Researcher: Which surface does this antibody Fv cover on its target, the pyrimidine/purine nucleoside phosphorylase of Leptonema illini? Each chain is numbered sequentially.

Target: MEHFDNVRLVPKANIYDGGKCVSHTFYSEDWKKKTAGVMFPATHHFNTEEPERMDVIEGQCRVRLAGETDWKEYQKGEFFDVPGHSSFDIEIIETMHYICHFG

Starting design: VH: EVQLLESGGGLVQPGGSLRLSCAASGFTLDDSLLSWVRQAPGKGLEWVSAINVFFNKTYYADSVKGRFTISRDNSKNTLYLQMNSLRAEDTAVYYCAKHKEGSPVIAFWGQGTLVTVSS VL: DIQMTQSPSSLSASVGDRVTITCRASQSIWSYLNWYQQKPGKAPKLLIYAASTLQSGVPSRFSGSGSGTDFTLTISSLQPEDFATYYCQQDYNMRLTFGQGTKVEIK

Computed backbone of the complex, before any changes:
Amino acid sequence: MEHFDNVRLVPKANIYDGGKCVSHTFYSEDWKKKTAGVMFPATHHFNTEEPERMDVIEGQCRVRLAGETDWKEYQKGEFFDVPGHSSFDIEIIETMHYICHFG
Amino acid sequence: EVQLLESGGGLVQPGGSLRLSCAASGFTLDDSLLSWVRQAPGKGLEWVSAINVFFNKTYYADSVKGRFTISRDNSKNTLYLQMNSLRAEDTAVYYCAKHKEGSPVIAFWGQGTLVTVSS
Amino acid sequence: DIQMTQSPSSLSASVGDRVTITCRASQSIWSYLNWYQQKPGKAPKLLIYAASTLQSGVPSRFSGSGSGTDFTLTISSLQPEDFATYYCQQDYNMRLTFGQGTKVEIK
């Protein structure tokens, strides 16, 4: 079972795409930035500044990174990495719960 | 403007003790991650200790663990380093440093205070 | 602890030269790598953080690249004020470690 103890949680949510993607930012004890969020069925586009790792906690999606033509599918227990200064498209097949790690 | 001013350095004999202070201004300690970093004469940088004030959690390099204690007084906006059982290899300029908000990145440095451990 | 190895230990260069300094970590640190500049008698100054992000107020001739274990600091056109010692430093964990430094001298 995964959980995070002793975090600094930012109460204001991050809301994207009219509420189809919602998350909260939090920081672990080593002050690494993370978000915990939910993406509902839709296709989203995100830009990155820092490199990101997206852990799929529940649900199912497919992802296409910048410069790639093929989509790759991910489900519970899988993850994908996105380079910094880049972007990705993500289609949510089943409502996705995720943890995003920055850095 | 973030400013850090170290004090309390000086000459001390091996086995002695010294307490360094770092007066902070331009921010409050309450949510800060702060470090001490040292540099022996003519040598590179060595991280010594850190405190995450928000989590009340301290960290130490192995070379100082059990001998040095990092602490703070939020009401005085001051960081401390208590150094006990000093050795010649502890001779260095000691910098107080502040990390970026919500980040492990050290972004602000004081001017340093010299500690000399010599017979 | 994560060892950080810089190369070269020193170099001589002329104003206008392109300067490249490398840093290798003993294990993957993702992009948790910072670069600092230090002039004699002064405190270090942050140049680059998160491997490639330029700190505010730092000239654009400085750039950083890399991820994992191999990182590079580049000065595209060396200026007189850039003669200093440069350190890489990892903050992947709270046992922070620095490279041994690279001294950049005027030719």
């Amino acid at each position: 079972m995964e959980h995070f103890d002793n975090v600094r949680l930012v109460p204001k949510a991050n809301i994207y795409d009219g509420g189809k993607c919602v998350s909260h930012t939090f920081y672990s004890e080593d002050w690494k930035k993370k978000t915990a969020g939910v993406m509902f069925p839709a296709t989203h586009h995100f830009n990155t500044e820092e490199p990101e790792r997206m852990d799929v906690i529940e649900g199912q999606c497919r992802v296409r990174l910048a410069g790639e033509t093929d989509w790759k599918e991910y489900q519970k227990g899988e993850f994908f990495d996105v380079p910094g200064h880049s972007s990705f498209d993500i289609e949510i097949i089943e409502t996705m719960h995720y943890i995003c790690h920055f850095g | 403007e973030v400013q850090l001013l170290e004090s309390g350095g000086g000459l001390v004999q091996p086995g002695g003790s010294l307490r360094l202070s770092c007066a902070a201004s331009g921010f409050t300690l309450d949510d800060s991650l702060l470090s001490w970093v040292r540099q022996a004469p003519g040598k590179g940088l060595e991280w010594v200790s850190a405190i995450n004030v928000f989590f009340n959690k301290t960290y130490y390099a192995d070379s100082v663990k059990g001998r040095f204690t990092i602490s703070r007084d939020n009401s005085k906006n001051t960081l401390y380093l208590q150094m006990n059982s000093l050795r010649a290899e502890d001779t260095a300029v000691y910098y107080c440093a502040k990390h970026k908000e919500g980040s492990p990145v050290i972004a602000f440095w004081g001017q340093g205070t010299l500690v000399t451990v010599s017979s | 602890d994560i060892q950080m190895t810089q190369s070269p230990s020193s170099l001589s260069a002329s104003v206008g030269d392109r300067v490249t300094i490398t840093c290798r970590a003993s294990q993957s640190i993702w992009s948790y790598l910072n670069w600092y500049q230090q002039k004699p008698g002064k405190a270090p100054k942050l140049l680059i953080y998160a491997a490639s992000t330029l700190q505010s107020g730092v000239p654009s001739r400085f750039s950083g690249s890399g991820s994992g274990t191999d990182f590079t600091l580049t000065i595209s056109s060396l200026q007189p004020e850039d003669f200093a010692t440069y350190y890489c430093q990892q903050d992947y964990n709270m046992r922070l470690t620095f490279g041994q430094g690279t001294k950049v001298e005027i030719k």

Modeller: The heavy chain covers the target's Asn6 to Arg8 loop and the turn around Glu29, Asp30 and Trp31. The light chain lies over target Lys32, Pro51, Arg53 and the chain end at Gly103. All structures and outcomes here are computed rather than measured, and real binding may differ.

Researcher: What does heavy-chain Gly102Met do, in CDR-H3?

Modeller: It is predicted to improve binding. Glycine only grazes target Tyr27 and Trp31, whereas methionine rests against both and reaches Arg8. Its flexible, nonpolar side chain probably fills space beside the rings, outweighing a lost salt bridge between heavy-chain Lys57 and target Glu29. This becomes the working design.

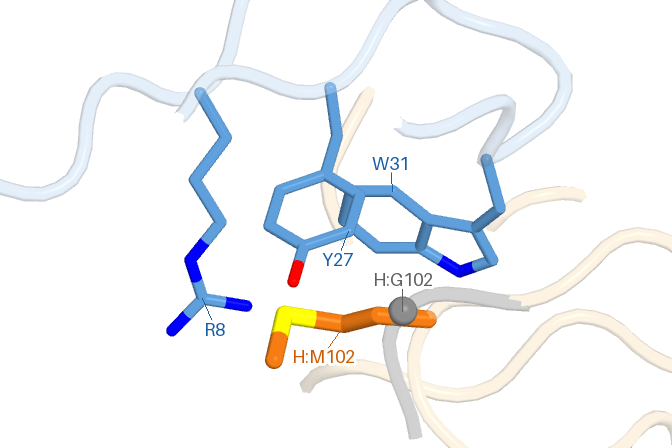
Heavy-chain Gly102Met beside target Arg8, Tyr27 and Trp31, with the old side chain gray, the new one orange and target residues blue. In every panel, a dashed line is a polar contact in that particular model; a bond that most other predictions lack is treated as absent in the text.

Researcher: And heavy-chain Phe55Met, in CDR-H2?

Modeller: Predicted binding is greatly reduced. The phenylalanine bridges two target segments, touching Asn6, Val7 and Arg8 as well as Ser28, Glu29 and Trp31. With methionine the antibody has no reliable placement, suggesting that hydrophobicity alone is insufficient. Phenylalanine stays.

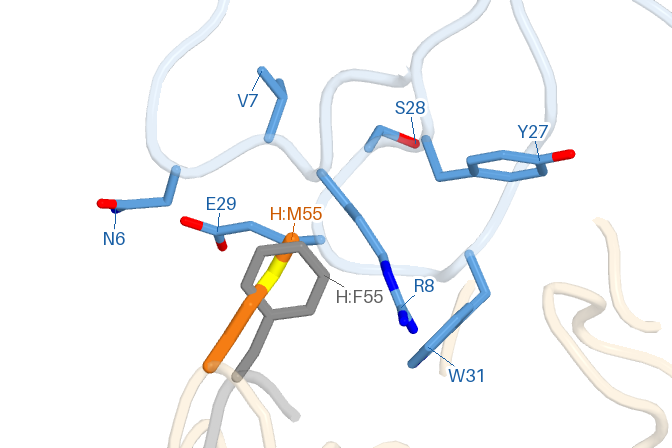
Heavy-chain Phe55Met with target Asn6 to Arg8, Tyr27 to Glu29, and Trp31.

Researcher: What about heavy-chain Phe55Gly?

Modeller: The modelled interface deteriorates severely. Glycine offers no side chain to span those segments, and the complex is again too uncertain to describe. It is not kept.

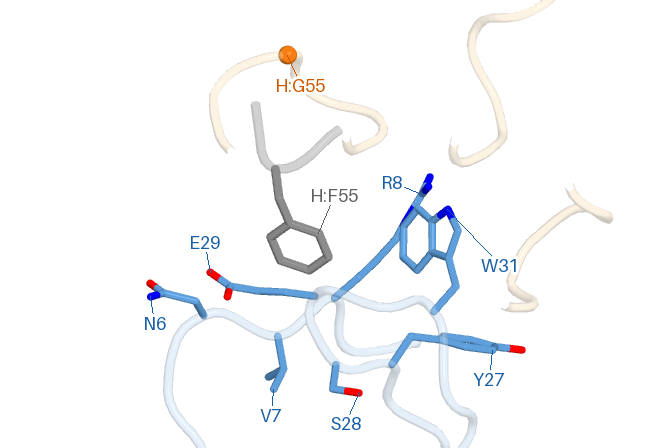
Heavy-chain Phe55Gly laid onto the earlier pose, near target Asn6 to Arg8, Tyr27 to Glu29, and Trp31.

Researcher: How does heavy-chain Leu33Phe/Phe54Tyr fare with light-chain Ser31Asp/Tyr32Phe?

Modeller: The combination is predicted to impair binding. In the light chain, Asp31 adds contact with target Gly103, but Phe32 lacks the hydroxyl that presumably bonded to the target's Phe102 backbone. Heavy-chain Tyr54 keeps the old contacts, and heavy-chain Phe33 adds target Asp30. No single substitution can be blamed from this round, and all are dropped.

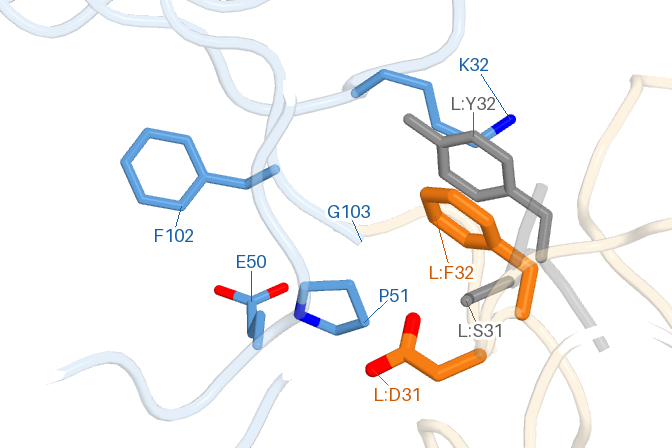
Light-chain Ser31Asp/Tyr32Phe near target Lys32, Glu50, Pro51, Phe102 and Gly103.

Researcher: And heavy-chain Leu33Phe alone, in CDR-H1?

Modeller: Predicted binding is reduced. Leucine touches target Trp31, and phenylalanine reaches Asp30 too, but a backbone hydrogen bond from heavy-chain Asp31 to target Trp31 disappears. The rigid ring may nudge the loop out of place. Leucine remains for this round.

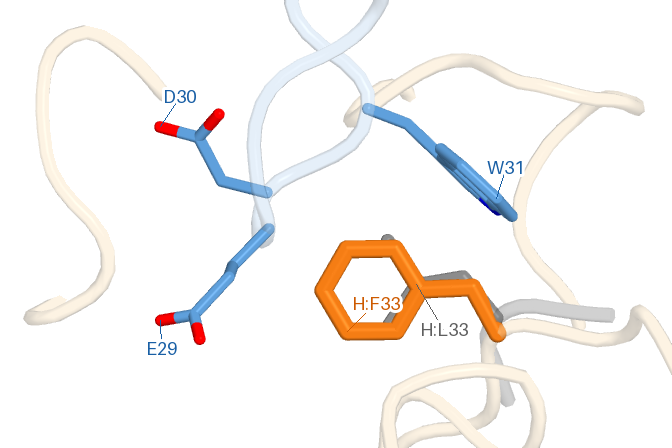
Heavy-chain Leu33Phe beside target Glu29, Asp30 and Trp31.

Researcher: What happens with heavy-chain Phe55Ser?

Modeller: It is predicted to impair binding heavily, leaving no dependable arrangement of the complex. Small, polar serine probably cannot replace the ring's broad face, so the working design stands.

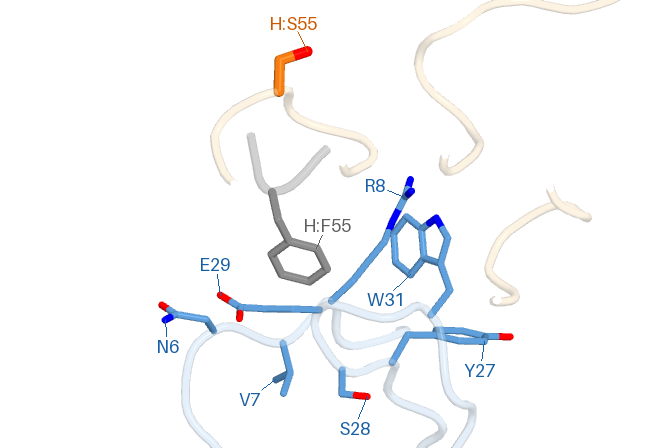
Heavy-chain Phe55Ser laid onto the earlier pose, near target Asn6 to Arg8, Tyr27 to Glu29, and Trp31.

Researcher: What of light-chain Asp91Tyr, in CDR-L3?

Modeller: The modelled interface improves greatly. Aspartate scarcely reaches target Lys32, despite their opposite charges. Tyrosine hydrogen-bonds to it through its own backbone and lies against target Gly103, while light-chain Trp30 gains target Pro51 and Glu52. Filling space seems more useful here than a poorly engaged charge. Tyrosine is carried forward.

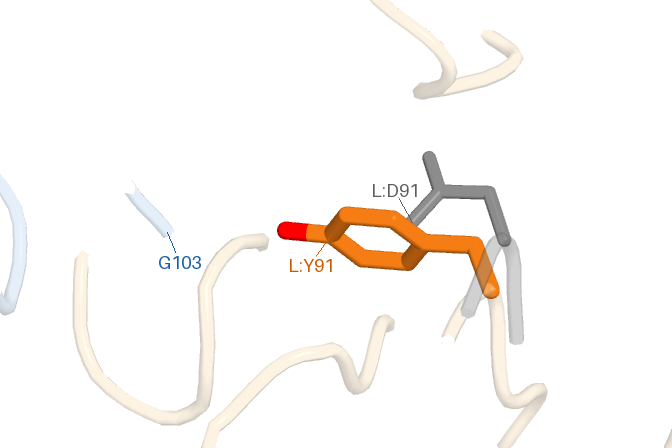
Light-chain Asp91Tyr beside target Gly103.

Researcher: And heavy-chain Ser103Val, in CDR-H3?

Modeller: Predicted binding is sharply reduced. Serine brushes target Asp30 and Trp31, while valine meets Lys32. Some contacts form elsewhere, but heavy-chain Asp31 and Asn52 lose hydrogen bonds to target Trp31 and Glu29. The branched side chain may shift the heavy chain's seating. Serine stays.

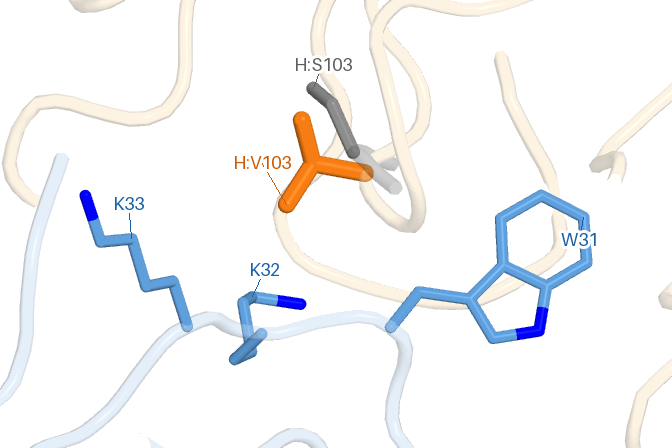
Heavy-chain Ser103Val near target Trp31, Lys32 and Lys33.

Researcher: How about heavy-chain Phe55Tyr/Tyr59Gly with light-chain Tyr32Trp/Tyr92Leu?

Modeller: The modelled interface deteriorates drastically. Besides altering the bridging ring, this replaces tyrosines that hydrogen-bond to target Glu29, Phe102 and Lys32. No trustworthy complex emerges and the effects cannot be separated. None is kept.

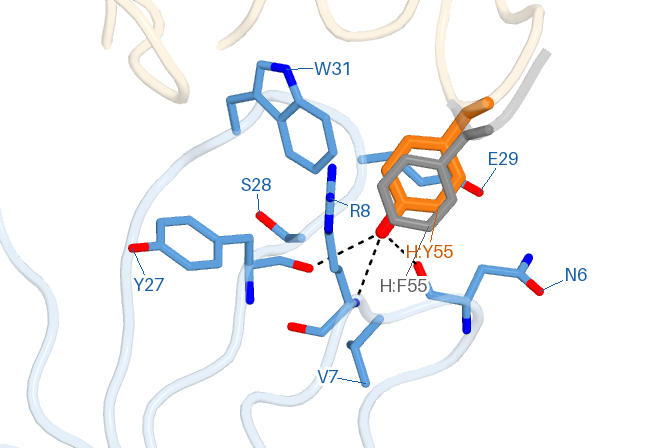
Heavy-chain Phe55Tyr with target Asn6 to Arg8, Tyr27 to Glu29, and Trp31.

Researcher: What about heavy-chain Leu33Met/Phe54Tyr/Met102Leu with light-chain Tyr91Asp?

Modeller: Together they are predicted to impair binding. The heavy-chain replacements keep their contacts, with Met33 adding target Asp30. Light-chain Asp91 gives up the Lys32 bond and Gly103 contact on the target. That reversal is the likeliest cause, given the earlier round at this position. The set is dropped.

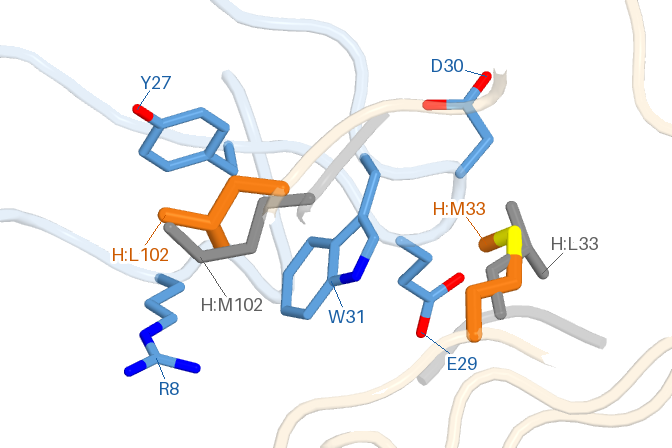
Heavy-chain Leu33Met/Met102Leu near target Arg8, Tyr27, Glu29, Asp30 and Trp31.

Researcher: And heavy-chain Met102Leu by itself?

Modeller: Predicted binding is essentially unchanged. Leucine loses target Arg8 but still covers Tyr27 and Trp31, suggesting that nonpolar contact with the rings is what counts. The working design retains methionine.

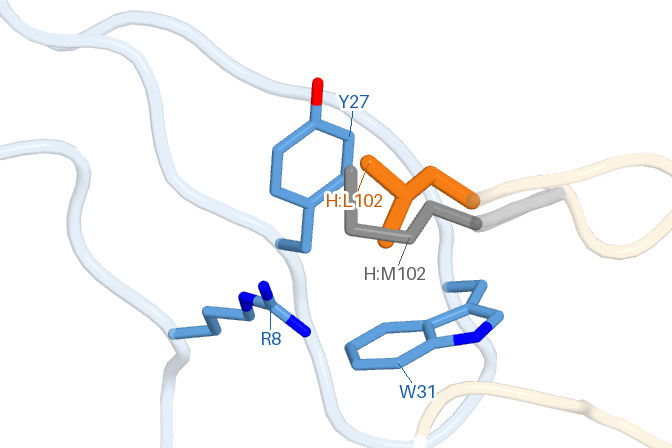
Heavy-chain Met102Leu beside target Arg8, Tyr27 and Trp31.

Researcher: What follows from heavy-chain Leu33Met/Thr58Ile/Pro104Thr with light-chain Ser31Tyr?

Modeller: Predicted binding is improved. In CDR-L1, serine touched only target Pro51. Tyrosine spreads across Pro51 to Arg53, Phe102 and Gly103, and bonds to the Arg53 and His101 backbones. Heavy-chain Thr104 trades proline's contact with target Trp31 and Lys32 for hydrogen bonds to the Asp30 and Trp31 backbones, plausibly helped by the backbone NH that proline lacks. Heavy-chain Met33 adds target Asp30, and heavy-chain Ile58 makes no lasting contact. Credit cannot be divided, and all enter the working design.

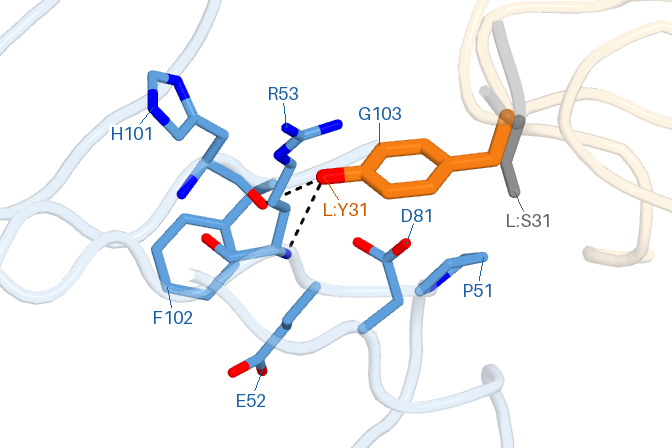
Light-chain Ser31Tyr among target Pro51 to Arg53, Asp81, and His101 to Gly103.

Researcher: And heavy-chain Tyr59Asn, in CDR-H2?

Modeller: The modelled interface deteriorates markedly. Tyrosine now only skims target Glu29 and Asp30, and asparagine makes no stable contact, which hardly explains so large an effect. Heavy-chain Thr104 and light-chain Tyr31 each lose a hydrogen bond, so the ring may help orient the antibody. It stays.

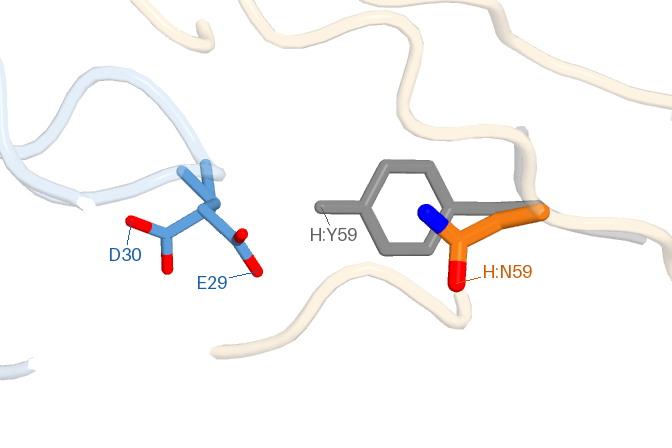
Heavy-chain Tyr59Asn near target Glu29 and Asp30.

Researcher: What does light-chain Trp30Lys do, in CDR-L1?

Modeller: It is predicted to impair binding substantially. Tryptophan lies against target Arg53 and His101, while lysine bonds to the Gly103 backbone instead. Heavy-chain Thr104 also loses bonds. A broad ring probably suits the arginine better than another positive charge, and tryptophan remains.

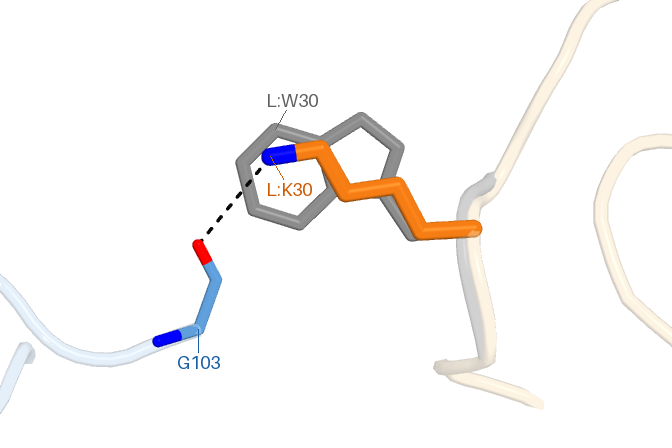
Light-chain Trp30Lys near target Gly103, with the old binder laid onto the new pose.

Researcher: And heavy-chain Phe54Asp, in CDR-H2?

Modeller: Predicted binding is strongly reduced. Phenylalanine rests against target Arg8 and Trp31. Aspartate forms a salt bridge with Arg8 and still touches Trp31, but heavy-chain Met102 loses Arg8 and heavy-chain Thr104 loses a backbone bond. An exposed charge pair apparently cannot replace the ring, so phenylalanine stays.

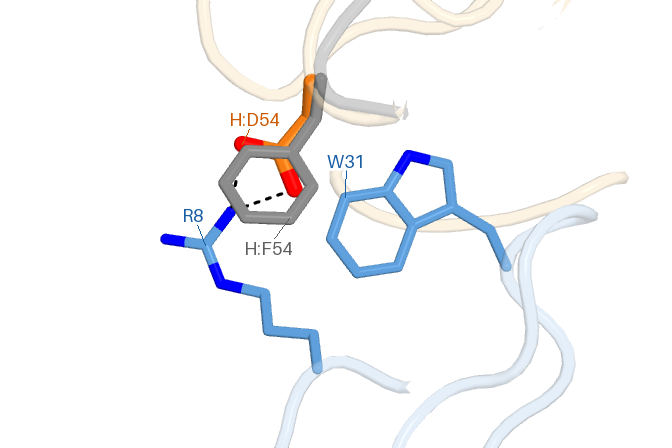
Heavy-chain Phe54Asp beside target Arg8 and Trp31.

Researcher: Which design is best overall, and what does this target want?

Modeller: The best carries heavy-chain Leu33Met/Thr58Ile/Gly102Met/Pro104Thr and light-chain Ser31Tyr/Asp91Tyr. Its interface is confidently modelled, and predicted binding is greatly improved over the start.

Final design: VH: EVQLLESGGGLVQPGGSLRLSCAASGFTLDDSMLSWVRQAPGKGLEWVSAINVFFNKIYYADSVKGRFTISRDNSKNTLYLQMNSLRAEDTAVYYCAKHKEMSTVIAFWGQGTLVTVSS VL: DIQMTQSPSSLSASVGDRVTITCRASQSIWYYLNWYQQKPGKAPKLLIYAASTLQSGVPSRFSGSGSGTDFTLTISSLQPEDFATYYCQQYYNMRLTFGQGTKVEIK

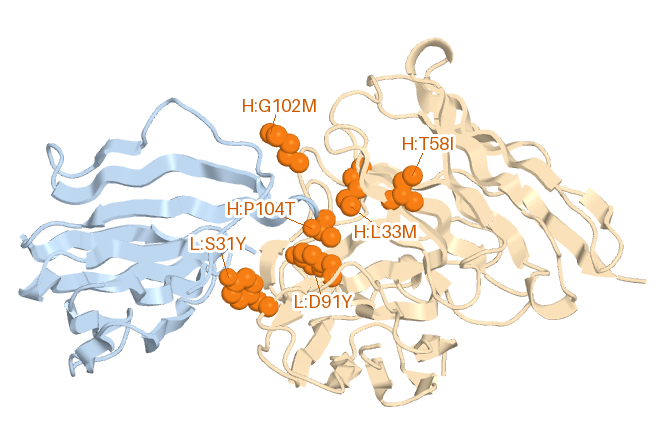
The final complex, with the target pale blue, the binder pale orange and side chains that differ from the start as orange spheres.

Modeller: Around target Arg8, Tyr27 and Trp31, the predictions favor heavy-chain Phe54 and Phe55, with methionine or leucine at heavy-chain 102. They also favor keeping heavy-chain Ser103 small and Tyr59 aromatic. From target Lys32 across to Arg53 and Gly103, they favor light-chain Trp30 and Tyr91. Light-chain Tyr31 and heavy-chain Thr104 supply hydrogen bonds to the target backbone, though their support comes only from a combined round. The predictions argue against phenylalanine at heavy-chain 33, branching at heavy-chain 103, and exchanging interface rings for small or charged side chains, even when a new salt bridge forms.